The binder covers a largely helical face of a DUF5618 domain-containing protein from Candidatus Nephrothrix sp. EaCA, where tyrosines and hydrophobic side chains lie among lysines and arginines.

Target sequence: MDIKTITDNYLEAVRYMENAKDMLKNKARKVNGVYQDKKYVRMACAIAYLAALLATETYLACKGKPIPNRKDRRNNIDDYKRELAKADRKMLSHLHGVWNYLHCDGYYRGLAVAKGIQTGMECAECLINAIRPAGEEALVTKI

Starting minibinder, 69 residues: GMEEALQAMLDALEKGDELAFALAFRDAFDSGDKEELLKFVEEQKKENPDSEFEFAFENQLDILKEDLQ

Structure prediction before any mutation:
Amino acid sequence: MDIKTITDNYLEAVRYMENAKDMLKNKARKVNGVYQDKKYVRMACAIAYLAALLATETYLACKGKPIPNRKDRRNNIDDYKRELAKADRKMLSHLHGVWNYLHCDGYYRGLAVAKGIQTGMECAECLINAIRPAGEEALVTKI
Amino acid sequence: GMEEALQAMLDALEKGDELAFALAFRDAFDSGDKEELLKFVEEQKKENPDSEFEFAFENQLDILKEDLQ
């Protein structure tokens, strides 16, 4: 995978993560560590989860272990976990956090406790930072 | 508006861009006509049965069905 594609995927993942964070800050109405509007928590967690999957795909492609991409095959979290387990157990731990805190707790259960959501967001950021190109810091853009 | 947000969702479907699709849903949801949006998402899921967008469809339908009840 060439550096332009890695950079594009990184910048896309960052943009969507910032939108998810903005949604939590400005739409979900946090009061005493608990978000009051679960619909926006579910939306933000879905977007952050998908951004983390994009980063994971890119990471694996950079390691020469791309997840098979077929027109008629849906993305499956087990494929991501299986390939990360072979490539990098630390990154696998972050993917587990994304799955548990953003997909299961945030989206599926609607758990609005900010500490749990923040933990999942941090795991997603770890996955996204793993594909950050070194030259990207020289082109600082506020988000 | 609603028309612009729905067009963004259609454009994302055509491009295969699930992230753009999920974000455009927020804009459509904020437009106010939740019943029209529910029918739209249900139609798009039906027309795209093997879509890589299944997670986004399920998320959106869950949100809309809960909000309308």

Every structure and effect on binding below is a model's prediction, plausible perhaps, but never measured.

## Trial 1

Q: Binder Phe25 rests on target Met43, and binder Phe55 on target Ala46, Tyr49, Leu50, His103 and Tyr107. Do leucine in place of Phe25 and asparagine in place of Phe55 improve binding?

A: No, predicted binding is far worse. The model cannot place the binder reliably, perhaps because too much hydrophobic contact is removed.

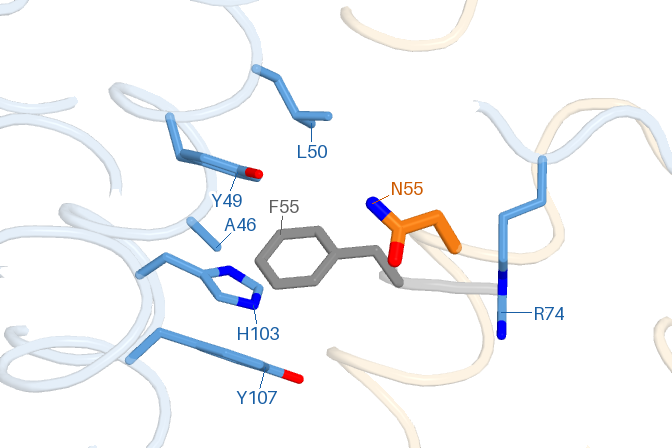
Asparagine (orange) in place of Phe55 (gray), with target residues including Tyr49, Leu50 and Tyr107 (blue). Each close-up shows one of several predicted models, with close polar atoms joined by dashes; the text follows the consensus of the predictions, so the two can differ.

## Trial 2

Q: Binder Arg26 lies against target Met23 and Met43, while binder Asp30 bonds with target Lys27 and Tyr40. Weaker or stronger: alanine in place of Arg26 with glutamate in place of Asp30?

A: Much weaker, as predicted. No dependable arrangement emerges, so contacts cannot show which substitution matters.

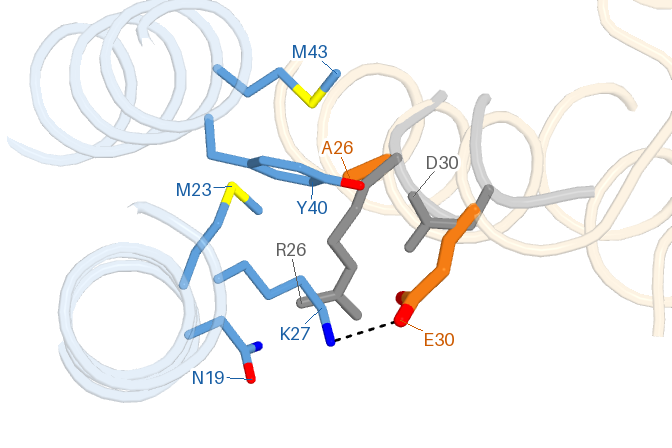
Alanine in place of Arg26 and glutamate in place of Asp30, with target Lys27, Tyr40 and Met43.

## Trial 3

Q: Binder Asp17 sits near the target's like-charged Glu12, and binder Phe29 covers target Lys39, Tyr40 and Met43. True or false: asparagine in place of Asp17 with leucine in place of Phe29 costs binding.

A: True, the predicted loss is large. The binder's placement becomes uncertain, leaving the cause unexplained.

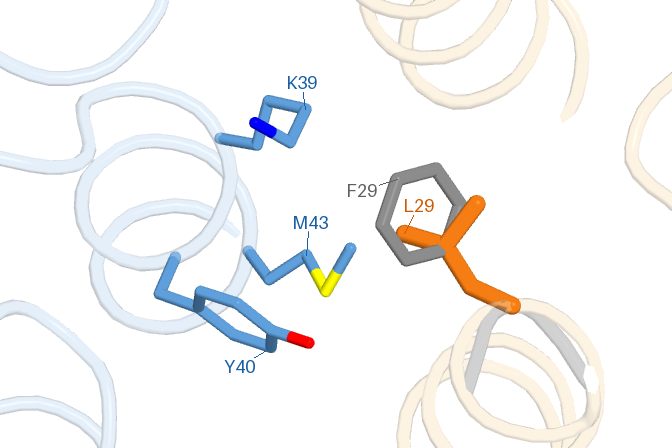
Leucine in place of Phe29, overlaid on the earlier pose, with target Lys39, Tyr40 and Met43.

## Trial 4

Q: Binder Ala20 makes a backbone hydrogen bond to target Tyr16, and binder Arg26 meets two target methionines. Would glycine in place of Ala20 and alanine in place of Arg26 alter binding?

A: Yes, modelled binding is far weaker. Gly20 has no lasting contact, Ala26 only grazes target Met43, and the binder shifts, losing a hydrogen bond to target Tyr107. Reduced packing and a more flexible helix may both contribute.

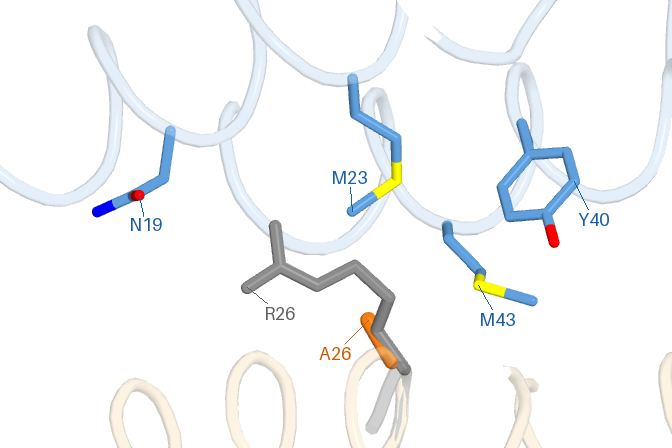
Alanine in place of Arg26, with target Met23, Tyr40 and Met43.

## Trial 5

Q: Binder Glu58 brushes target Tyr107, and binder Glu66 forms a salt bridge with target Arg42. Can aspartate in place of Glu58 with arginine in place of Glu66 beat the starting design?

A: No, it is predicted to fall far short, with no reliable placement. Repulsion between the new arginine and target Arg42 is a plausible contributor.

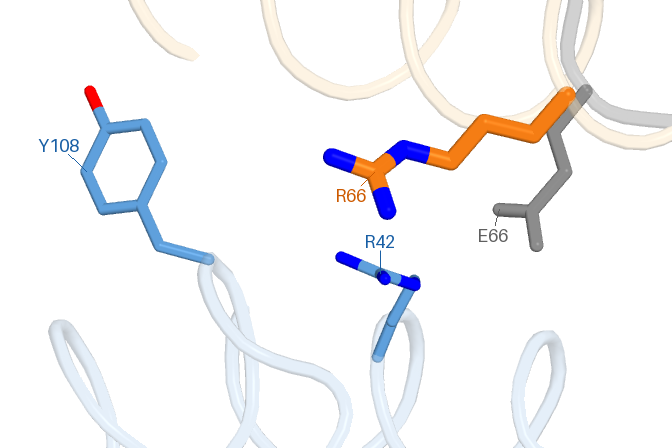
Arginine in place of Glu66, with target Arg42 and Tyr108.

## Trial 6

Q: Binder Ala22 scarcely reaches target Ile47 and Leu50, while binder Phe55 sits among target Ala46, Tyr49, Leu50, His103 and Tyr107. Do phenylalanine in place of Ala22 and leucine in place of Phe55 help the binder stick?

A: Yes, predicted binding improves, and both are carried forward. Phe22 covers target Ala46, Ile47 and Leu50, while Leu55 keeps only Leu50. The binder shifts, and its Asp17 pairs with target Arg15. The new ring probably fills hydrophobic space that alanine leaves empty, with leucine perhaps making room.

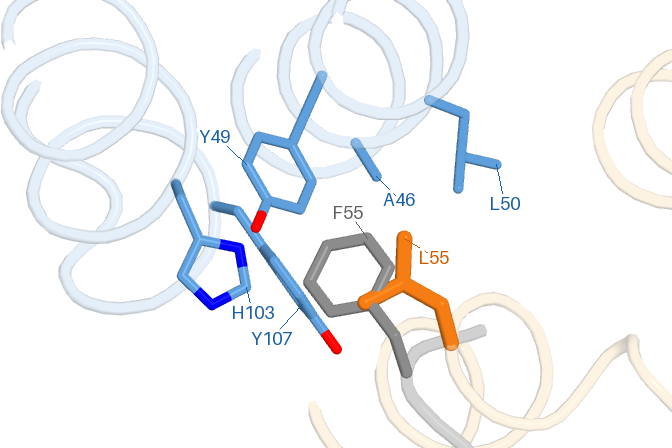
Leucine in place of Phe55, with target Ala46, Tyr49 and Leu50.

## Trial 7

Q: Binder Leu19 touches target Arg15, Tyr16, Asn19 and Ile47, and binder Asn59 hydrogen-bonds with target Arg42 and Tyr107. Weaker or stronger: methionine in place of Leu19 with leucine in place of Asn59?

A: Far weaker in the model. Met19 lies on target Glu12, Tyr16, Leu50 and Ala51, and Leu59 keeps asparagine's neighbours without its hydrogen bonds. The binder moves and loses its bridge to target Arg15, suggesting that the new shapes suit the previous seating poorly.

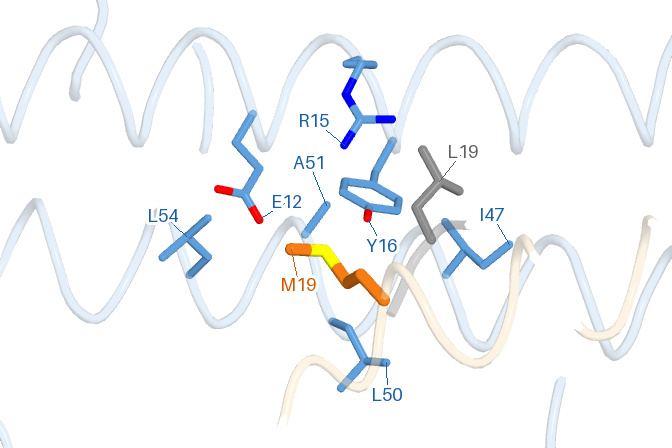
Methionine in place of Leu19, with target Glu12, Arg15, Tyr16 and Leu50.

## Trial 8

Q: Binder Leu6 has no consistent target contact, and binder Arg26 now leans on target Tyr40 and Met43. True or false: lysine in place of Leu6 with aspartate in place of Arg26 sacrifices binding.

A: False; predicted binding gains, and both are kept. Asp26 forms salt bridges with target Lys27 and Lys39 and hydrogen-bonds to Tyr40, while binder Asp30 switches to target Lys39. An acid probably suits these lysines better than arginine does, though that substitution is not tested alone.

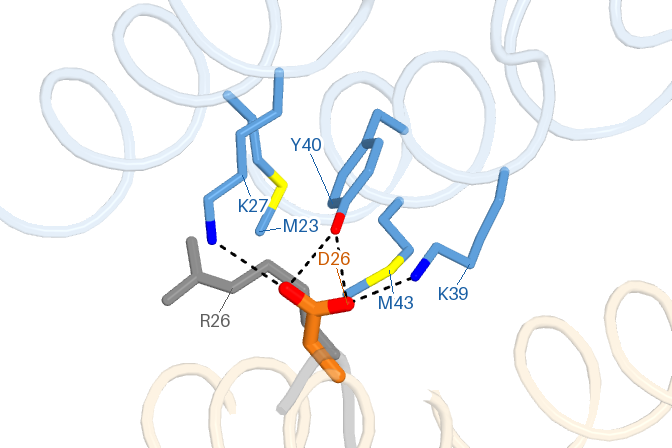
Aspartate in place of Arg26, with target Lys27, Lys39 and Tyr40.

## Trial 9

Q: Binder Asp30 pairs with target Lys39, and binder Leu55 touches target Leu50. Would leucine in place of Asp30 and isoleucine in place of Leu55 make any difference?

A: Essentially none is predicted, and neither is kept. Leu30 skims target Lys39 and Tyr40, while Ile55 meets target Tyr49 and Leu50. The lost bridge may be dispensable because binder Asp26 engages the same lysine.

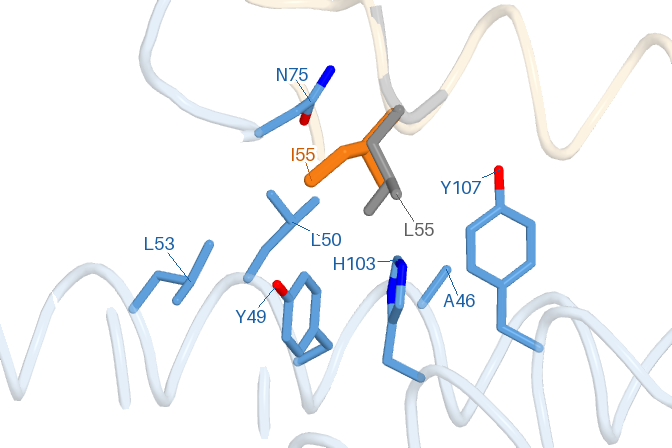
Isoleucine in place of Leu55, with target Tyr49, Leu50 and Tyr107.

## Trial 10

Q: In a binder loop, Asp50 has no regular partner and Glu52 makes a backbone hydrogen bond to target Arg74. Can lysine in place of Asp50 with aspartate in place of Glu52 outdo the best design so far?

A: No, the prediction is a tie, so neither stays. Lys50 reaches target Asp72 while Asp52 loses contact. These changes may be minor or may cancel.

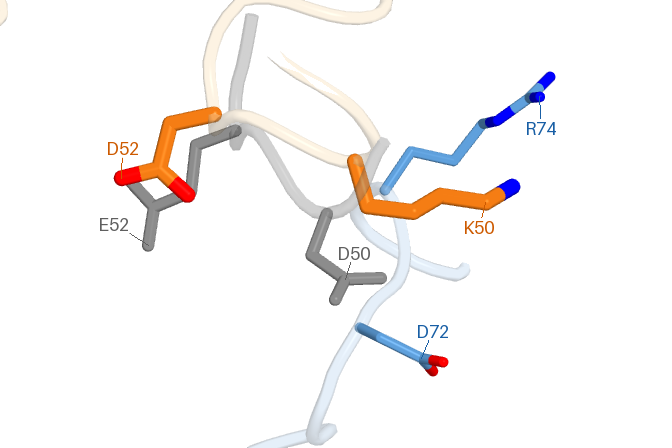
Lysine in place of Asp50 and aspartate in place of Glu52, with target Asp72 and Arg74.

## Trial 11

Q: Binder Asp30 bridges to target Lys39, while binder Asp50 lacks a stable contact. Do tyrosine in place of Asp30 and asparagine in place of Asp50 strengthen binding?

A: No, computed binding is far worse. Tyrosine may be too bulky here, but there is no trustworthy structure to confirm it.

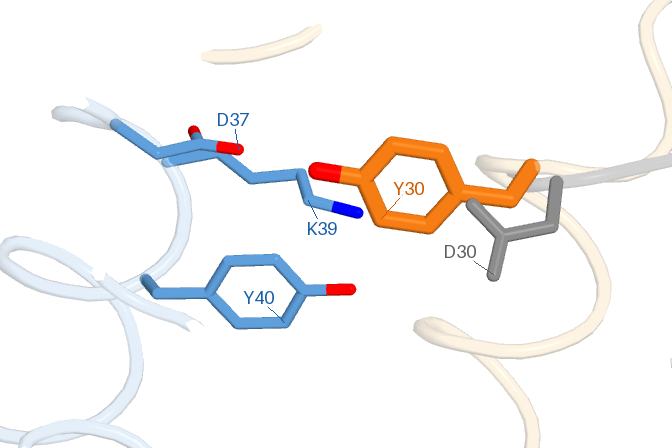
Tyrosine in place of Asp30, overlaid on the earlier pose, with target Asp37, Lys39 and Tyr40.

## Trial 12

Q: Binder Glu18 contacts target Tyr16, Leu50 and Arg74, and binder Asp26 bonds with target Lys27, Lys39 and Tyr40. Weaker or stronger: proline in place of Glu18 with alanine in place of Asp26?

A: Weaker, the model predicts. Pro18 hardly meets target Tyr16 and Leu50, and Ala26 retains only target Met43. Losing salt bridges and hydrogen bonds at both positions probably accounts for it.

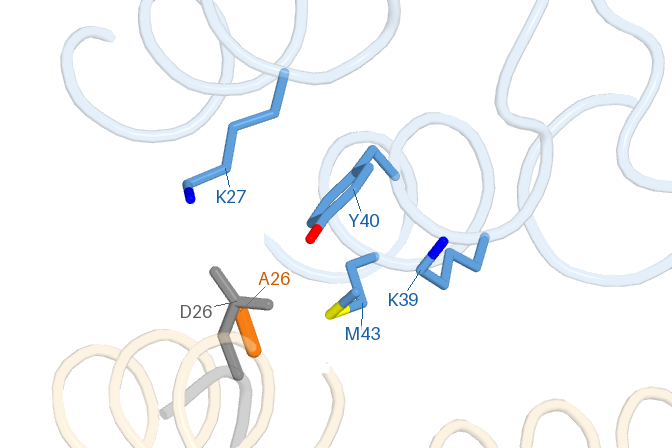
Alanine in place of Asp26, with target Lys27, Lys39, Tyr40 and Met43.

## Trial 13

Q: Binder Asp17 pairs with target Arg15 near Glu12, and binder Phe29 rests on target Lys39. True or false: glutamate in place of Asp17 with aspartate in place of Phe29 costs binding.

A: False; predicted binding is retained, though neither is adopted. Glu17 disengages, while Asp29 adds a salt bridge to target Lys39, possibly compensating.

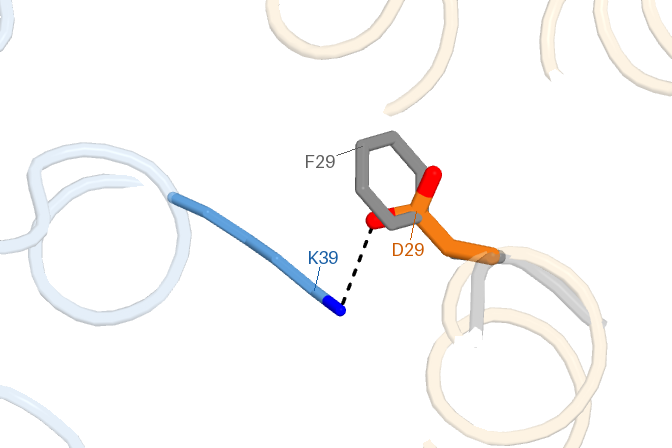
Aspartate in place of Phe29, with target Lys39.

## Trial 14

Q: Binder Asp26 engages target Lys27, Lys39, Tyr40 and Met43, and binder Leu55 meets target Leu50. Would restoring arginine in place of Asp26 and phenylalanine in place of Leu55 change binding?

A: Yes, it is expected to be far weaker. Phe55 regains its broad contacts, but Arg26 lies on target Met23, Tyr40 and Met43 without salt bridges. Positive charge near the lysines probably hurts, and the ring may compete with binder Phe22.

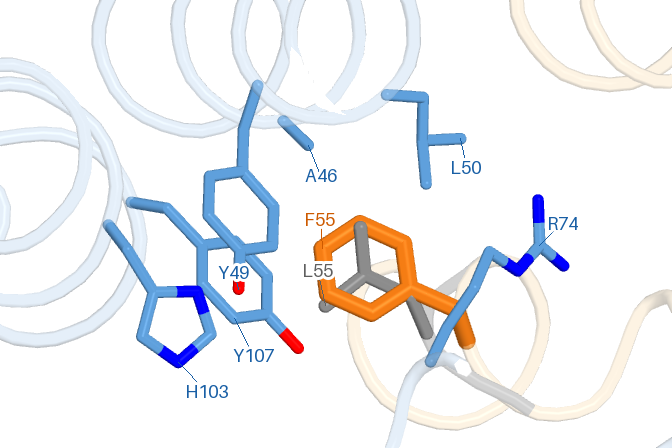
Phenylalanine in place of Leu55, with target Tyr49, Leu50, His103 and Tyr107.

## Trial 15

Q: Binder Asp26 bridges target Lys27 and Lys39, whereas binder Asp50 holds nothing steadily. Can valine in place of Asp26 with tyrosine in place of Asp50 surpass the best design so far?

A: No, it falls far short in the prediction. Val26 touches target Lys27, Tyr40 and Met43, and Tyr50 touches target Asp72. Packing apparently cannot replace the acid's polar bonds.

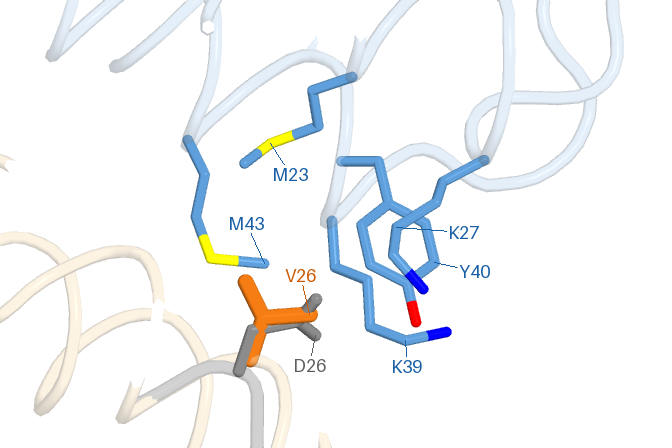
Valine in place of Asp26, with target Lys27, Lys39, Tyr40 and Met43.

## Trial 16

Q: Binder Glu18 meets target Tyr16, Leu50 and Arg74, and binder Phe22 covers target Met43, Ala46 and Ile47. Do phenylalanine in place of Glu18 and tyrosine in place of Phe22 improve binding?

A: No, modelled binding is much worse. Phe18 lies against target Tyr16 and Leu50 without bridging to Arg74. Tyr22 keeps the same neighbours, but binder Phe25 leaves target Met43. The contacts explain little; bulk at 18 or a hydroxyl in hydrophobic surroundings at 22 may be responsible.

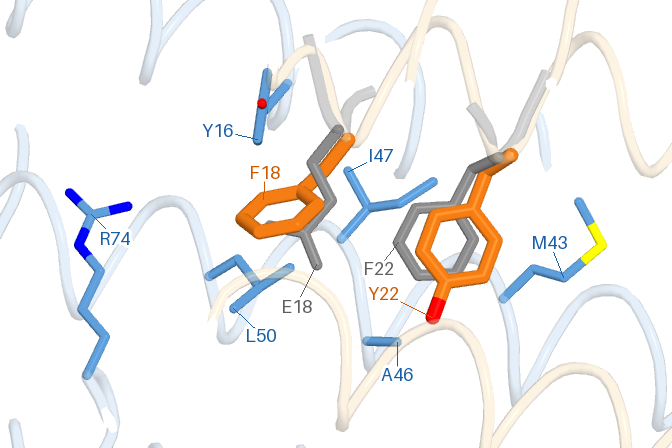
Phenylalanine in place of Glu18 and tyrosine in place of Phe22, with target Tyr16, Met43, Ile47 and Arg74.

## Trial 17

Q: Binder Glu18 bonds with target Tyr16 and Arg74, while binder Asn59 hydrogen-bonds to the backbone of target Arg42 and touches Tyr107. Weaker or stronger: glutamine in place of Glu18 with valine in place of Asn59?

A: Stronger, by prediction, and both are kept. Gln18 gives up the salt bridge but nestles against target Tyr16 and Leu50, keeping its backbone hydrogen bond. Val59 fits against target Arg42, Ala46 and Tyr107. Compact packing plausibly outweighs the lost polar bonds, though the two contributions cannot be separated.

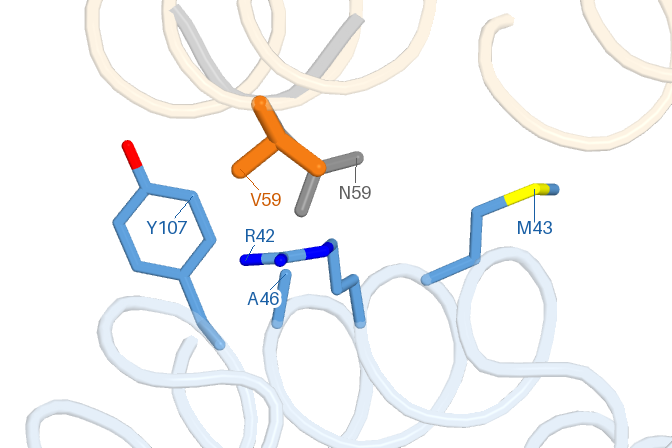
Valine in place of Asn59, with target Arg42, Ala46 and Tyr107.

## What the target wants

The overall best design, from trial 17, is predicted to bind far better than the start. It carries Lys6, Gln18, Phe22, Asp26, Leu55 and Val59.

Final sequence: GMEEAKQAMLDALEKGDQLAFFLAFDDAFDSGDKEELLKFVEEQKKENPDSEFELAFEVQLDILKEDLQ

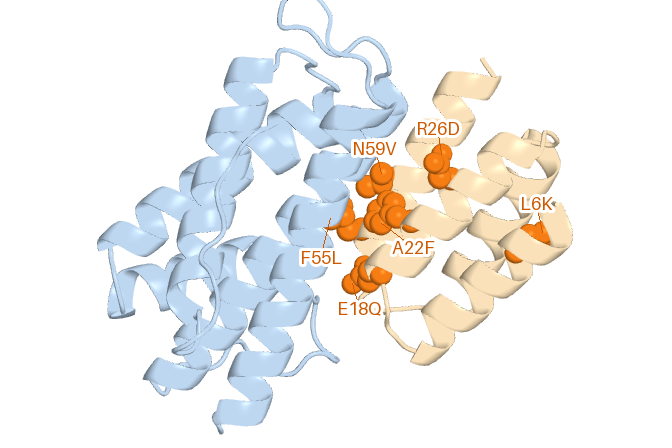
The final complex, with the target pale blue, the binder pale orange and side chains differing from the start as orange spheres.

The predictions favor a hydrophobic centre, supplied by the binder's second and fourth helices, with acids facing the target's positive charges. On the second helix, Leu19, Phe22 and Phe25 together cover target Tyr16, Met43 and Ile47, and position 18 does well with neutral glutamine. On the fourth, moderately sized aliphatic residues, Leu55, Val59 and Ile63, cover the target from Leu50 and Tyr107 across to Lys39.

The best-supported preference is aspartate at binder position 26, facing target Lys27, Lys39 and Tyr40. Binder Glu66 against target Arg42 also looks worth keeping. With Asp26 present, binder positions 17, 29 and 30 and the loop at 50 and 52 tolerate some change.

Because substitutions come in pairs, individual blame is uncertain. Even so, the predictions favor avoiding arginine, alanine or valine at binder position 26, positive charge at 66, tyrosine at 22 or 30, proline or phenylalanine at 18, and a polar side chain at 55.